Designing a minibinder for the toxin ParE1/3/4

The target is the toxin ParE1/3/4 from Nitrosomonadales: MAKTAQLEFAEWARKDLLEIARYIARDNPQRARSFVNELRQQCTLLVEQPGLGVARPDLAEDLRQLPYERYLIFFSETDFGILVERVLHSARNLPQQFD

The starting binder is: MINERLLEIAKKYLPPDVVEYLIKHGYFSDNFKPPPPPPNGPDPSPEYRLYYAFSQVMVKLLQGDGNSEDYKKYLKILKEEVKKRQ

The predicted pose of the binder on its target:
Amino acid sequence: MAKTAQLEFAEWARKDLLEIARYIARDNPQRARSFVNELRQQCTLLVEQPGLGVARPDLAEDLRQLPYERYLIFFSETDFGILVERVLHSARNLPQQFD
Amino acid sequence: MINERLLEIAKKYLPPDVVEYLIKHGYFSDNFKPPPPPPNGPDPSPEYRLYYAFSQVMVKLLQGDGNSEDYKKYLKILKEEVKKRQ
Repeated sequence: MAKTAQLEFAEWARKDLLEIARYIARDNPQRARSFVNELRQQCTLLVEQPGLGVARPDLAEDLRQLPYERYLIFFSETDFGILVERVLHSARNLPQQFD
Repeated sequence: MINERLLEIAKKYLPPDVVEYLIKHGYFSDNFKPPPPPPNGPDPSPEYRLYYAFSQVMVKLLQGDGNSEDYKKYLKILKEEVKKRQ
């Protein structure tokens, strides 16, 4: 078992966060910044307790999700910690996003 | 498999009837199937409302925020949704 844990964001997850921030900033730039910070804070909890996320093997092997507001944080456990794979609006066609 | 850390915390801070419901319905298990998220627009389904409240309560307890307004809000929702199903 890995004893050291790190939080990493996949390329697509970083792009997802940017898109979320841009979407919110159209109406509320201050909220866009605070919301992205809130999402990142949720992700840091997963490093310590990945069990907070529920498994989604229907979408991908070893994939877990954690809900926050209208978004779902999708992540997997790695040998070195947590990889955040996507951050998607809950209304998206989720199976299509993981093919 | 059961997430014993989350279960231990839930038993310590949540009412026994809520904990019993959560155990019975697999909330601490790797087999838990989350309800589908709400579509754009209307309020979430009762099942998603319960799932989200559970998630937020556990997040807040792990953060040590067990006295925050958000914790109190989601704990109330969690209790209400479990009661409706008992």

All structures and outcomes here are computed predictions, plausible but untested by experiment.

Problem: The first mutant changes the starting binder, our parent, by D30S, Y51F and V59I. Loop residue D30 forms a salt bridge with the target's R64. On helix 3, Y51 lies against the target's V54 and P67 and hydrogen-bonds to its Q65, while V59 meets its L45 and L52. In which direction do these substitutions push predicted binding?

Solution: Steeply downward, and the mutant cannot be placed reliably on the target. Losing a charge, losing a hydroxyl or enlarging V59 could each be responsible. The parent stays.

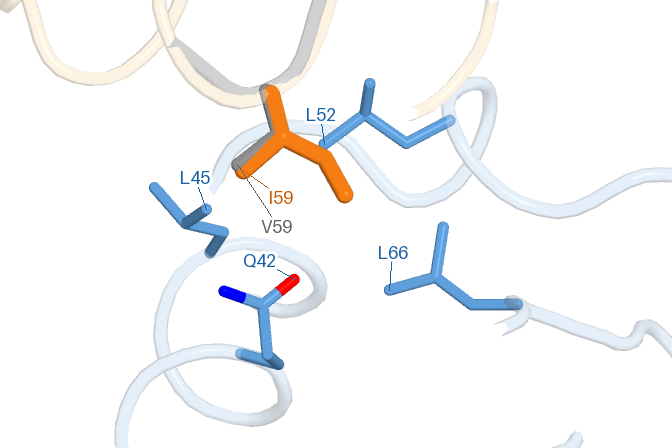
V59I laid onto the parent's pose near the target's L45 and L52, with the old side chain gray, the new one orange and target residues blue. Dashes in these pictures mark polar contacts in a single prediction; the text counts only contacts that most of the models share.

Problem: The binder's loop residue P37 rests on the target's S90. Is binding predicted to be tighter or looser after P37N?

Solution: Neither, really, so the parent is kept. Asparagine still meets S90, and the binder's P38 backbone gains a hydrogen bond to it, while Y51 loses its bond to the target's Q65. These changes may cancel.

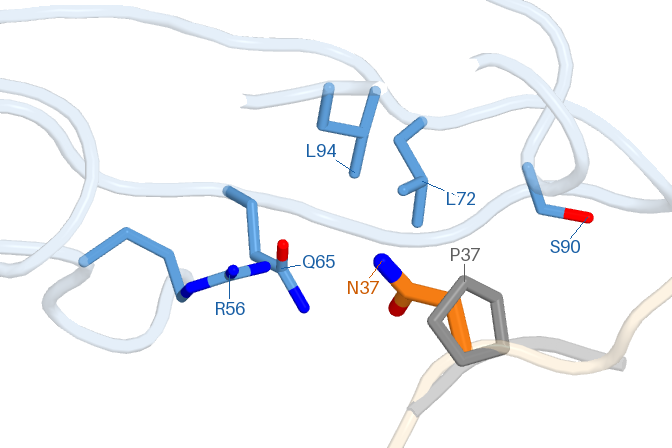
P37N with the target's S90 and L94.

Problem: F32, in a binder loop, leans on the target's V54. Could F32V weaken the predicted interaction?

Solution: Yes, greatly, and it is dropped. Valine still reaches V54, and the binder's N40 gains a hydrogen bond to the target's R70, so the contacts alone do not explain the decline. The larger ring may cover V54 better or support the loop.

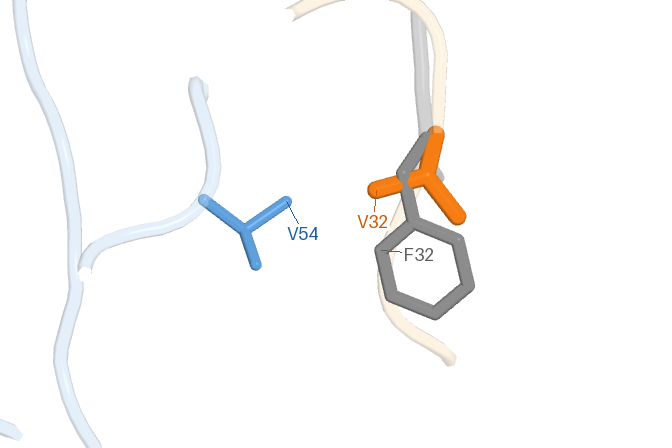
F32V beside the target's V54.

Problem: Q56, on the binder's helix 3, only grazes the target's P67 and Y68. If you tried Q56E, what outcome would you anticipate?

Solution: A large predicted decline, with no dependable pose, so Q56 stays. Glutamate is about the size of glutamine, which points to the charge: it may be costly to shield from water here, or be repelled by the target's nearby E69.

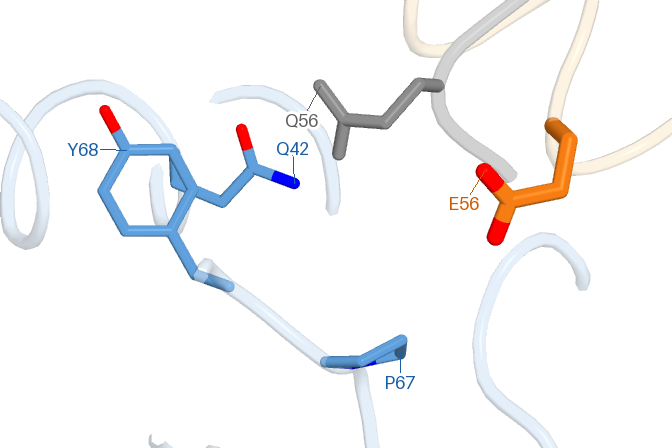
Q56E near the target's Q42, P67 and Y68.

Problem: Now Q56E comes with two binder loop substitutions, N3D and N40G. N3 brushes the target's G51 and L52, N40 its A91, and Q56 its P67 and Y68. What is this trio likely to do to binding?

Solution: Likely diminish it greatly, leaving the pose uncertain. Q56E does that by itself, so we learn little about the other two. None is kept.

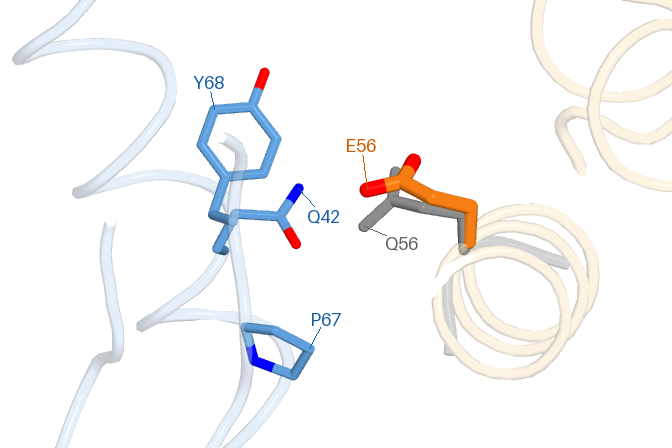
Q56E laid onto the parent's pose near the target's P67 and Y68.

Problem: Y51V, Y52I and S55F all fall on the binder's helix 3. Y51 contacts the target's V54, Q65 and P67, and S55 also touches P67. Y52 spans the target's P67, Y68 and E69, hydrogen-bonding to the E69 backbone. Do these substitutions undermine what the parent does well?

Solution: Yes, predicted binding falls sharply and no clear pose emerges. Two aromatic rings and their hydroxyls disappear while a bulky ring replaces a small serine, and the effects cannot be separated. The parent stands.

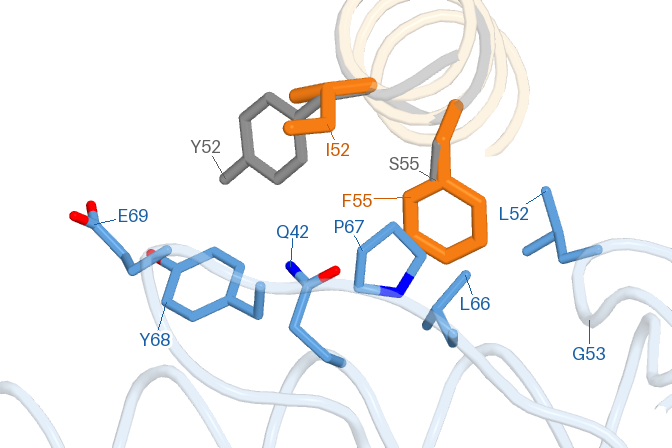
S55F and Y52I laid onto the parent's pose by the target's L66, P67, Y68 and E69.

Problem: Take the binder's Y52 alone, with its hold on the target's P67, Y68 and E69. In which direction does Y52A push predicted binding?

Solution: Far downward, with no reliable placement, so Y52 is retained. A methyl group can neither cover that stretch nor hydrogen-bond to its backbone, suggesting that the tyrosine is an anchor.

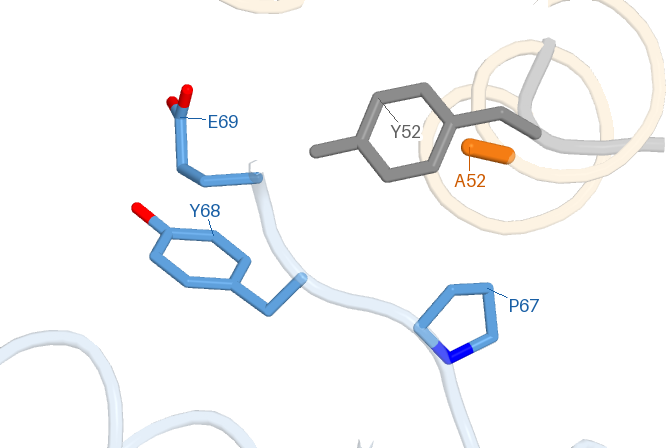
Y52A with the target's P67, Y68 and E69.

Problem: Y48, on the binder's helix 3, lightly touches the target's P67 and L72. Is modelled binding tighter or looser after Y48F?

Solution: Looser, though less drastically than in the earlier losses. Phenylalanine still skims P67 but no longer L72. Only the hydroxyl is gone, so it probably contributes something that these faint contacts do not fully explain. Y48 stays.

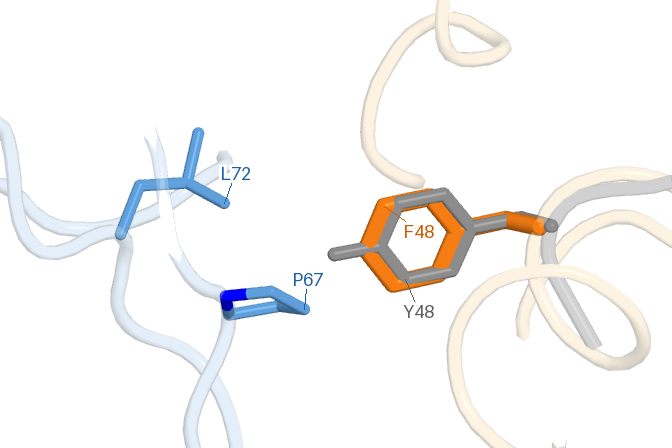
Y48F near the target's P67 and L72.

Problem: Return to the binder's P37, against the target's S90. Could P37S weaken the interaction?

Solution: Unlikely; predicted binding stays similar, and the parent is unchanged. Serine keeps the contact and adds a hydrogen bond to the S90 backbone. With proline, asparagine and serine performing alike, this loop position appears tolerant.

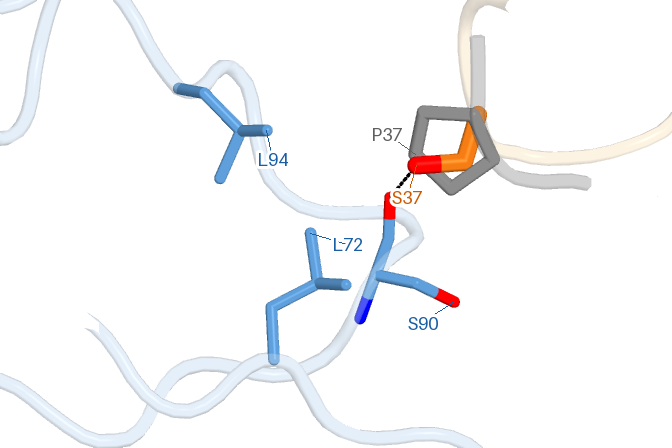
P37S with the target's L72, S90 and L94.

Problem: The binder's D30 pairs with the target's R64, Y52 covers its P67 through E69, and V59 sits against its L45 and L52. If you tried D30E, Y52M and V59Y together, what would you anticipate?

Solution: A large predicted decline and an unresolved pose, so all are discarded. Glutamate preserves the charge but lengthens the side chain, methionine lacks tyrosine's ring and hydroxyl, and tyrosine may crowd the leucines. No single cause is isolated.

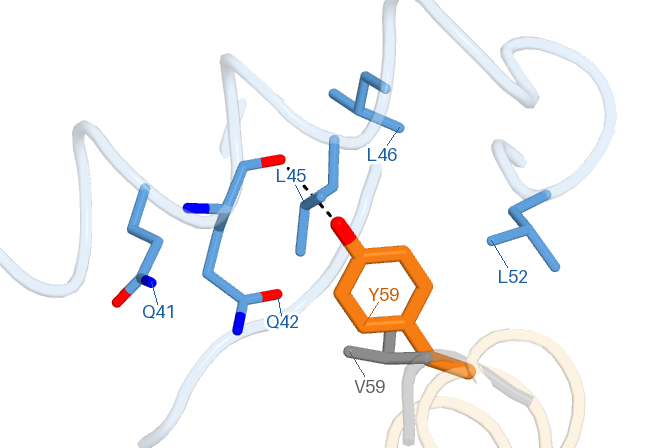
V59Y among the target's Q42, L45 and L52.

Problem: The binder's loop residue P38 just reaches the target's S90 and A91. What is P38V likely to do to binding?

Solution: Likely next to nothing, and it is not adopted. Valine makes no lasting target contact, which suggests that the proline's light touch adds little.

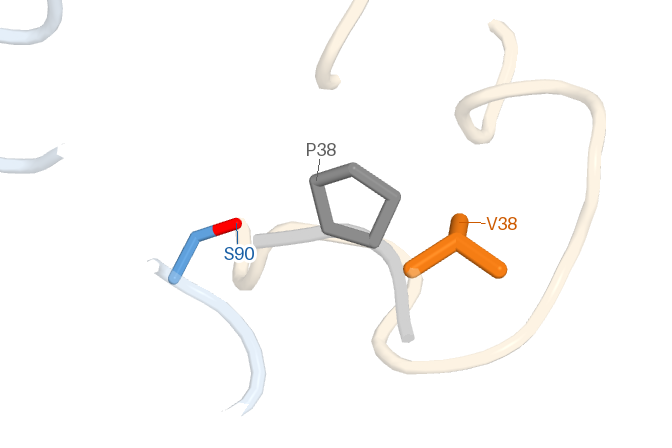
P38V near the target's S90.

Problem: The binder's Y51 lies across the target's V54 and P67 and hydrogen-bonds to its Q65. Does Y51S undermine the parent's hold?

Solution: Yes, predicted binding drops severely and the pose becomes doubtful. Serine has a hydroxyl but neither the reach nor the nonpolar surface of tyrosine. Since P37N loses the Q65 bond without a net penalty, the ring may matter more. Y51 remains.

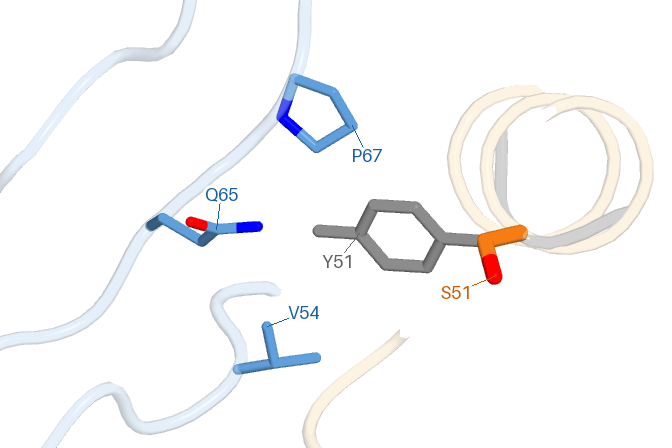
Y51S laid onto the parent's pose by the target's V54, Q65 and P67.

Problem: R5, on the binder's helix 1, rests against the target's Q49. In which direction does R5A push predicted binding?

Solution: Upward, and this mutant becomes the parent. Alanine hardly reaches Q49, so the contacts do not explain the gain. It may suit the helix, and the arginine contact seems dispensable.

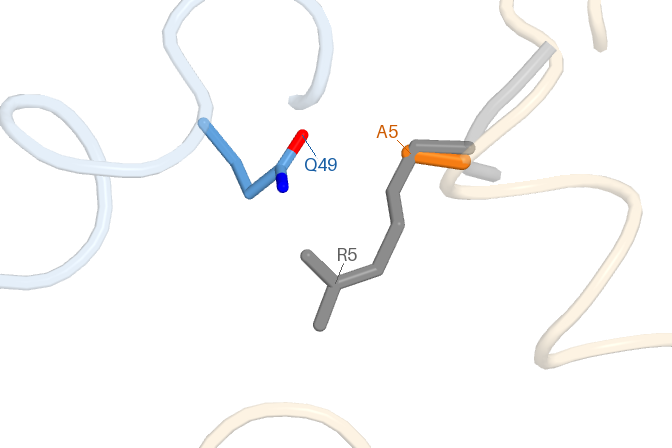
R5A beside the target's Q49.

Problem: The binder's V59 nestles against the target's helical residues L45 and L52. Is predicted binding tighter or looser after V59F?

Solution: Much looser, with no trustworthy pose, so V59 stays. Phenylalanine is also hydrophobic but probably too large for the space. The earlier mutants carrying isoleucine or tyrosine here fit that reading, although both had other changes.

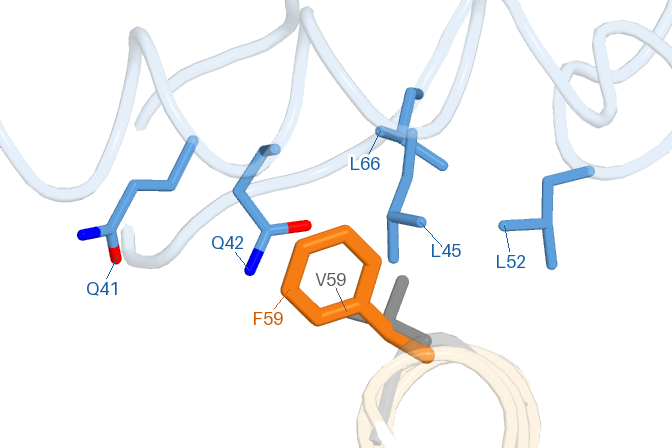
V59F among the target's L45, L52 and L66.

Problem: This mutant combines A5R, P42M and S55T. The binder's A5 skims the target's Q49, loop residue P42 grazes its R70, and S55 on helix 3 touches its P67. Could the combination weaken the interaction?

Solution: Unlikely; it is predicted to strengthen it, and all three pass into the new parent. R5 regains Q49, M42 only brushes R70, and the binder's N40 settles against the target's A91. T55 reaches the target's L66 as well as P67, perhaps filling a small gap with its extra methyl. No one substitution can be credited, though removing R5 helped earlier, which hints that the gain comes from the other two.

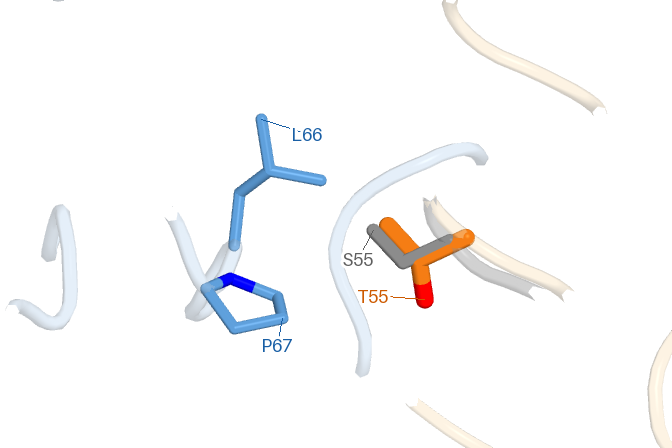
S55T with the target's L66 and P67.

Problem: Q63, on the binder's helix 3, lies against the target's L45. If you tried Q63E, what would you anticipate?

Solution: Essentially no change in predicted binding, so Q63 stays, but the pose shifts. E63 meets the target's Q41 and hydrogen-bonds to its T44. The binder's R5 gains contact and a salt bridge with the target's E48, whose backbone hydrogen-bonds to the binder's N3. Meanwhile the binder's L6, F32 and P37 lose the target's L52, V54 and S90, respectively. New polar contacts seem to offset lost packing.

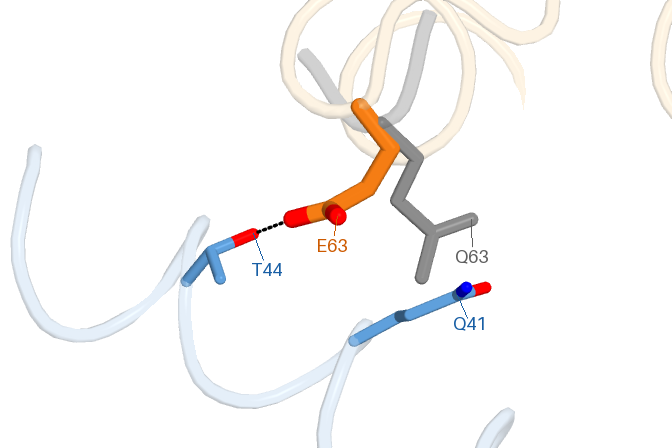
Q63E near the target's Q41 and T44, with the old binder laid onto the new pose.

Problem: The binder's loop residue P34 touches the target's V54 and R56. What is P34A likely to do to binding?

Solution: Likely very little, and the parent is kept. Alanine holds on to V54 but not R56, so the latter contact appears to be minor.

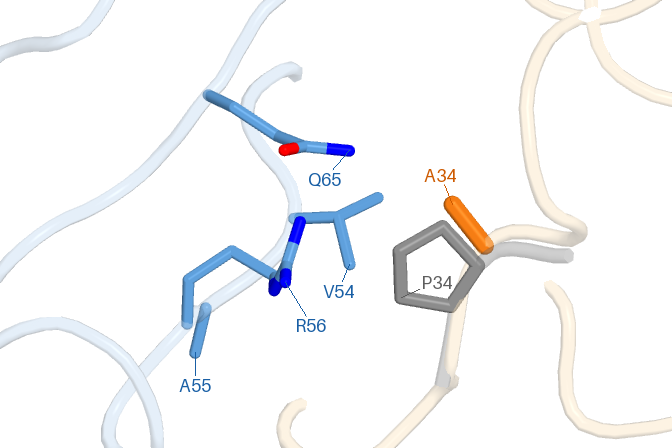
P34A with the target's V54 and R56.

Problem: N3, in the loop before the binder's helix 1, makes glancing contact with the target's Q49, G51 and L52. Does N3H undermine what the parent does well?

Solution: No, it builds on it: predicted binding improves, and N3H is kept. Histidine settles on G51, where the absence of a side chain may let a flat ring approach closely. The binder's L6 also gains the target's Q49 and G51, and V59 gains its Q42, suggesting a snugger fit.

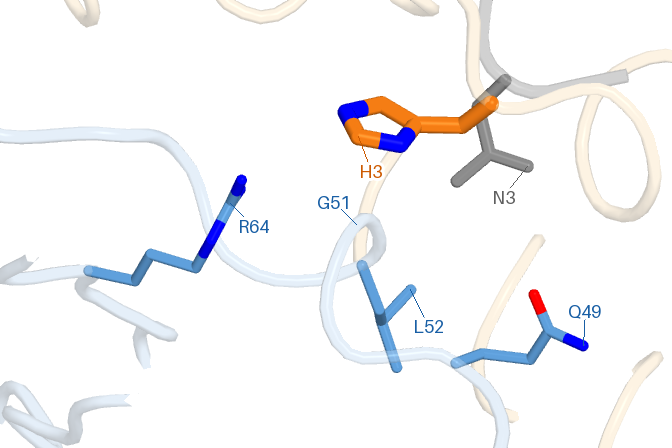
N3H with the target's Q49, G51 and L52.

The best design overall carries N3H, P42M and S55T, and is predicted to bind far better than the start, with a confidently modelled interface: MIHERLLEIAKKYLPPDVVEYLIKHGYFSDNFKPPPPPPNGMDPSPEYRLYYAFTQVMVKLLQGDGNSEDYKKYLKILKEEVKKRQ

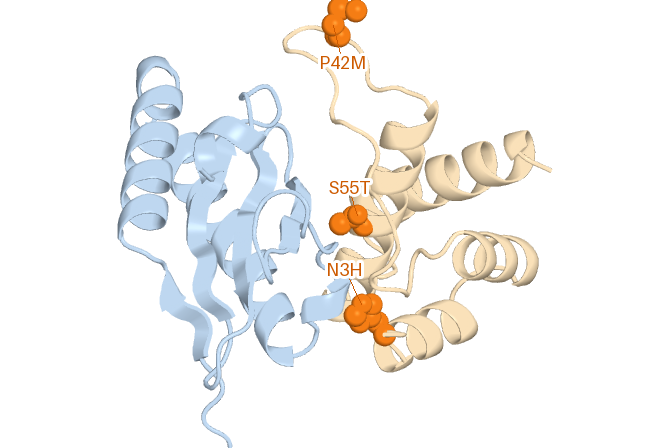
The whole final complex, with the target pale blue, the binder pale orange and side chains that differ from the start as orange spheres.

For this target, the predictions favor a binder whose helix 3 presents tyrosines at 51 and 52 to the target's V54 and Q65 through E69, with a third tyrosine at 48. They favor a large aromatic at binder position 32 over the target's V54, and a compact valine at 59, flanked by L6 and L62, against the target's L45 and L52. Histidine at binder position 3 suits the target's G51. Small side chains fit at 55, although T55, like M42, is tested only in combination, and its L66 contact is not seen in the final model. The binder's D30 keeps its salt bridge to the target's R64, but its value is never isolated.

Binder positions 5, 34, 37 and 38 appear flexible in what they accept, and 63 takes glutamate with a shift in pose. The predictions argue against shrinking F32, Y51 or Y52, removing the Y48 hydroxyl, placing an aromatic at 59, or putting glutamate at 56.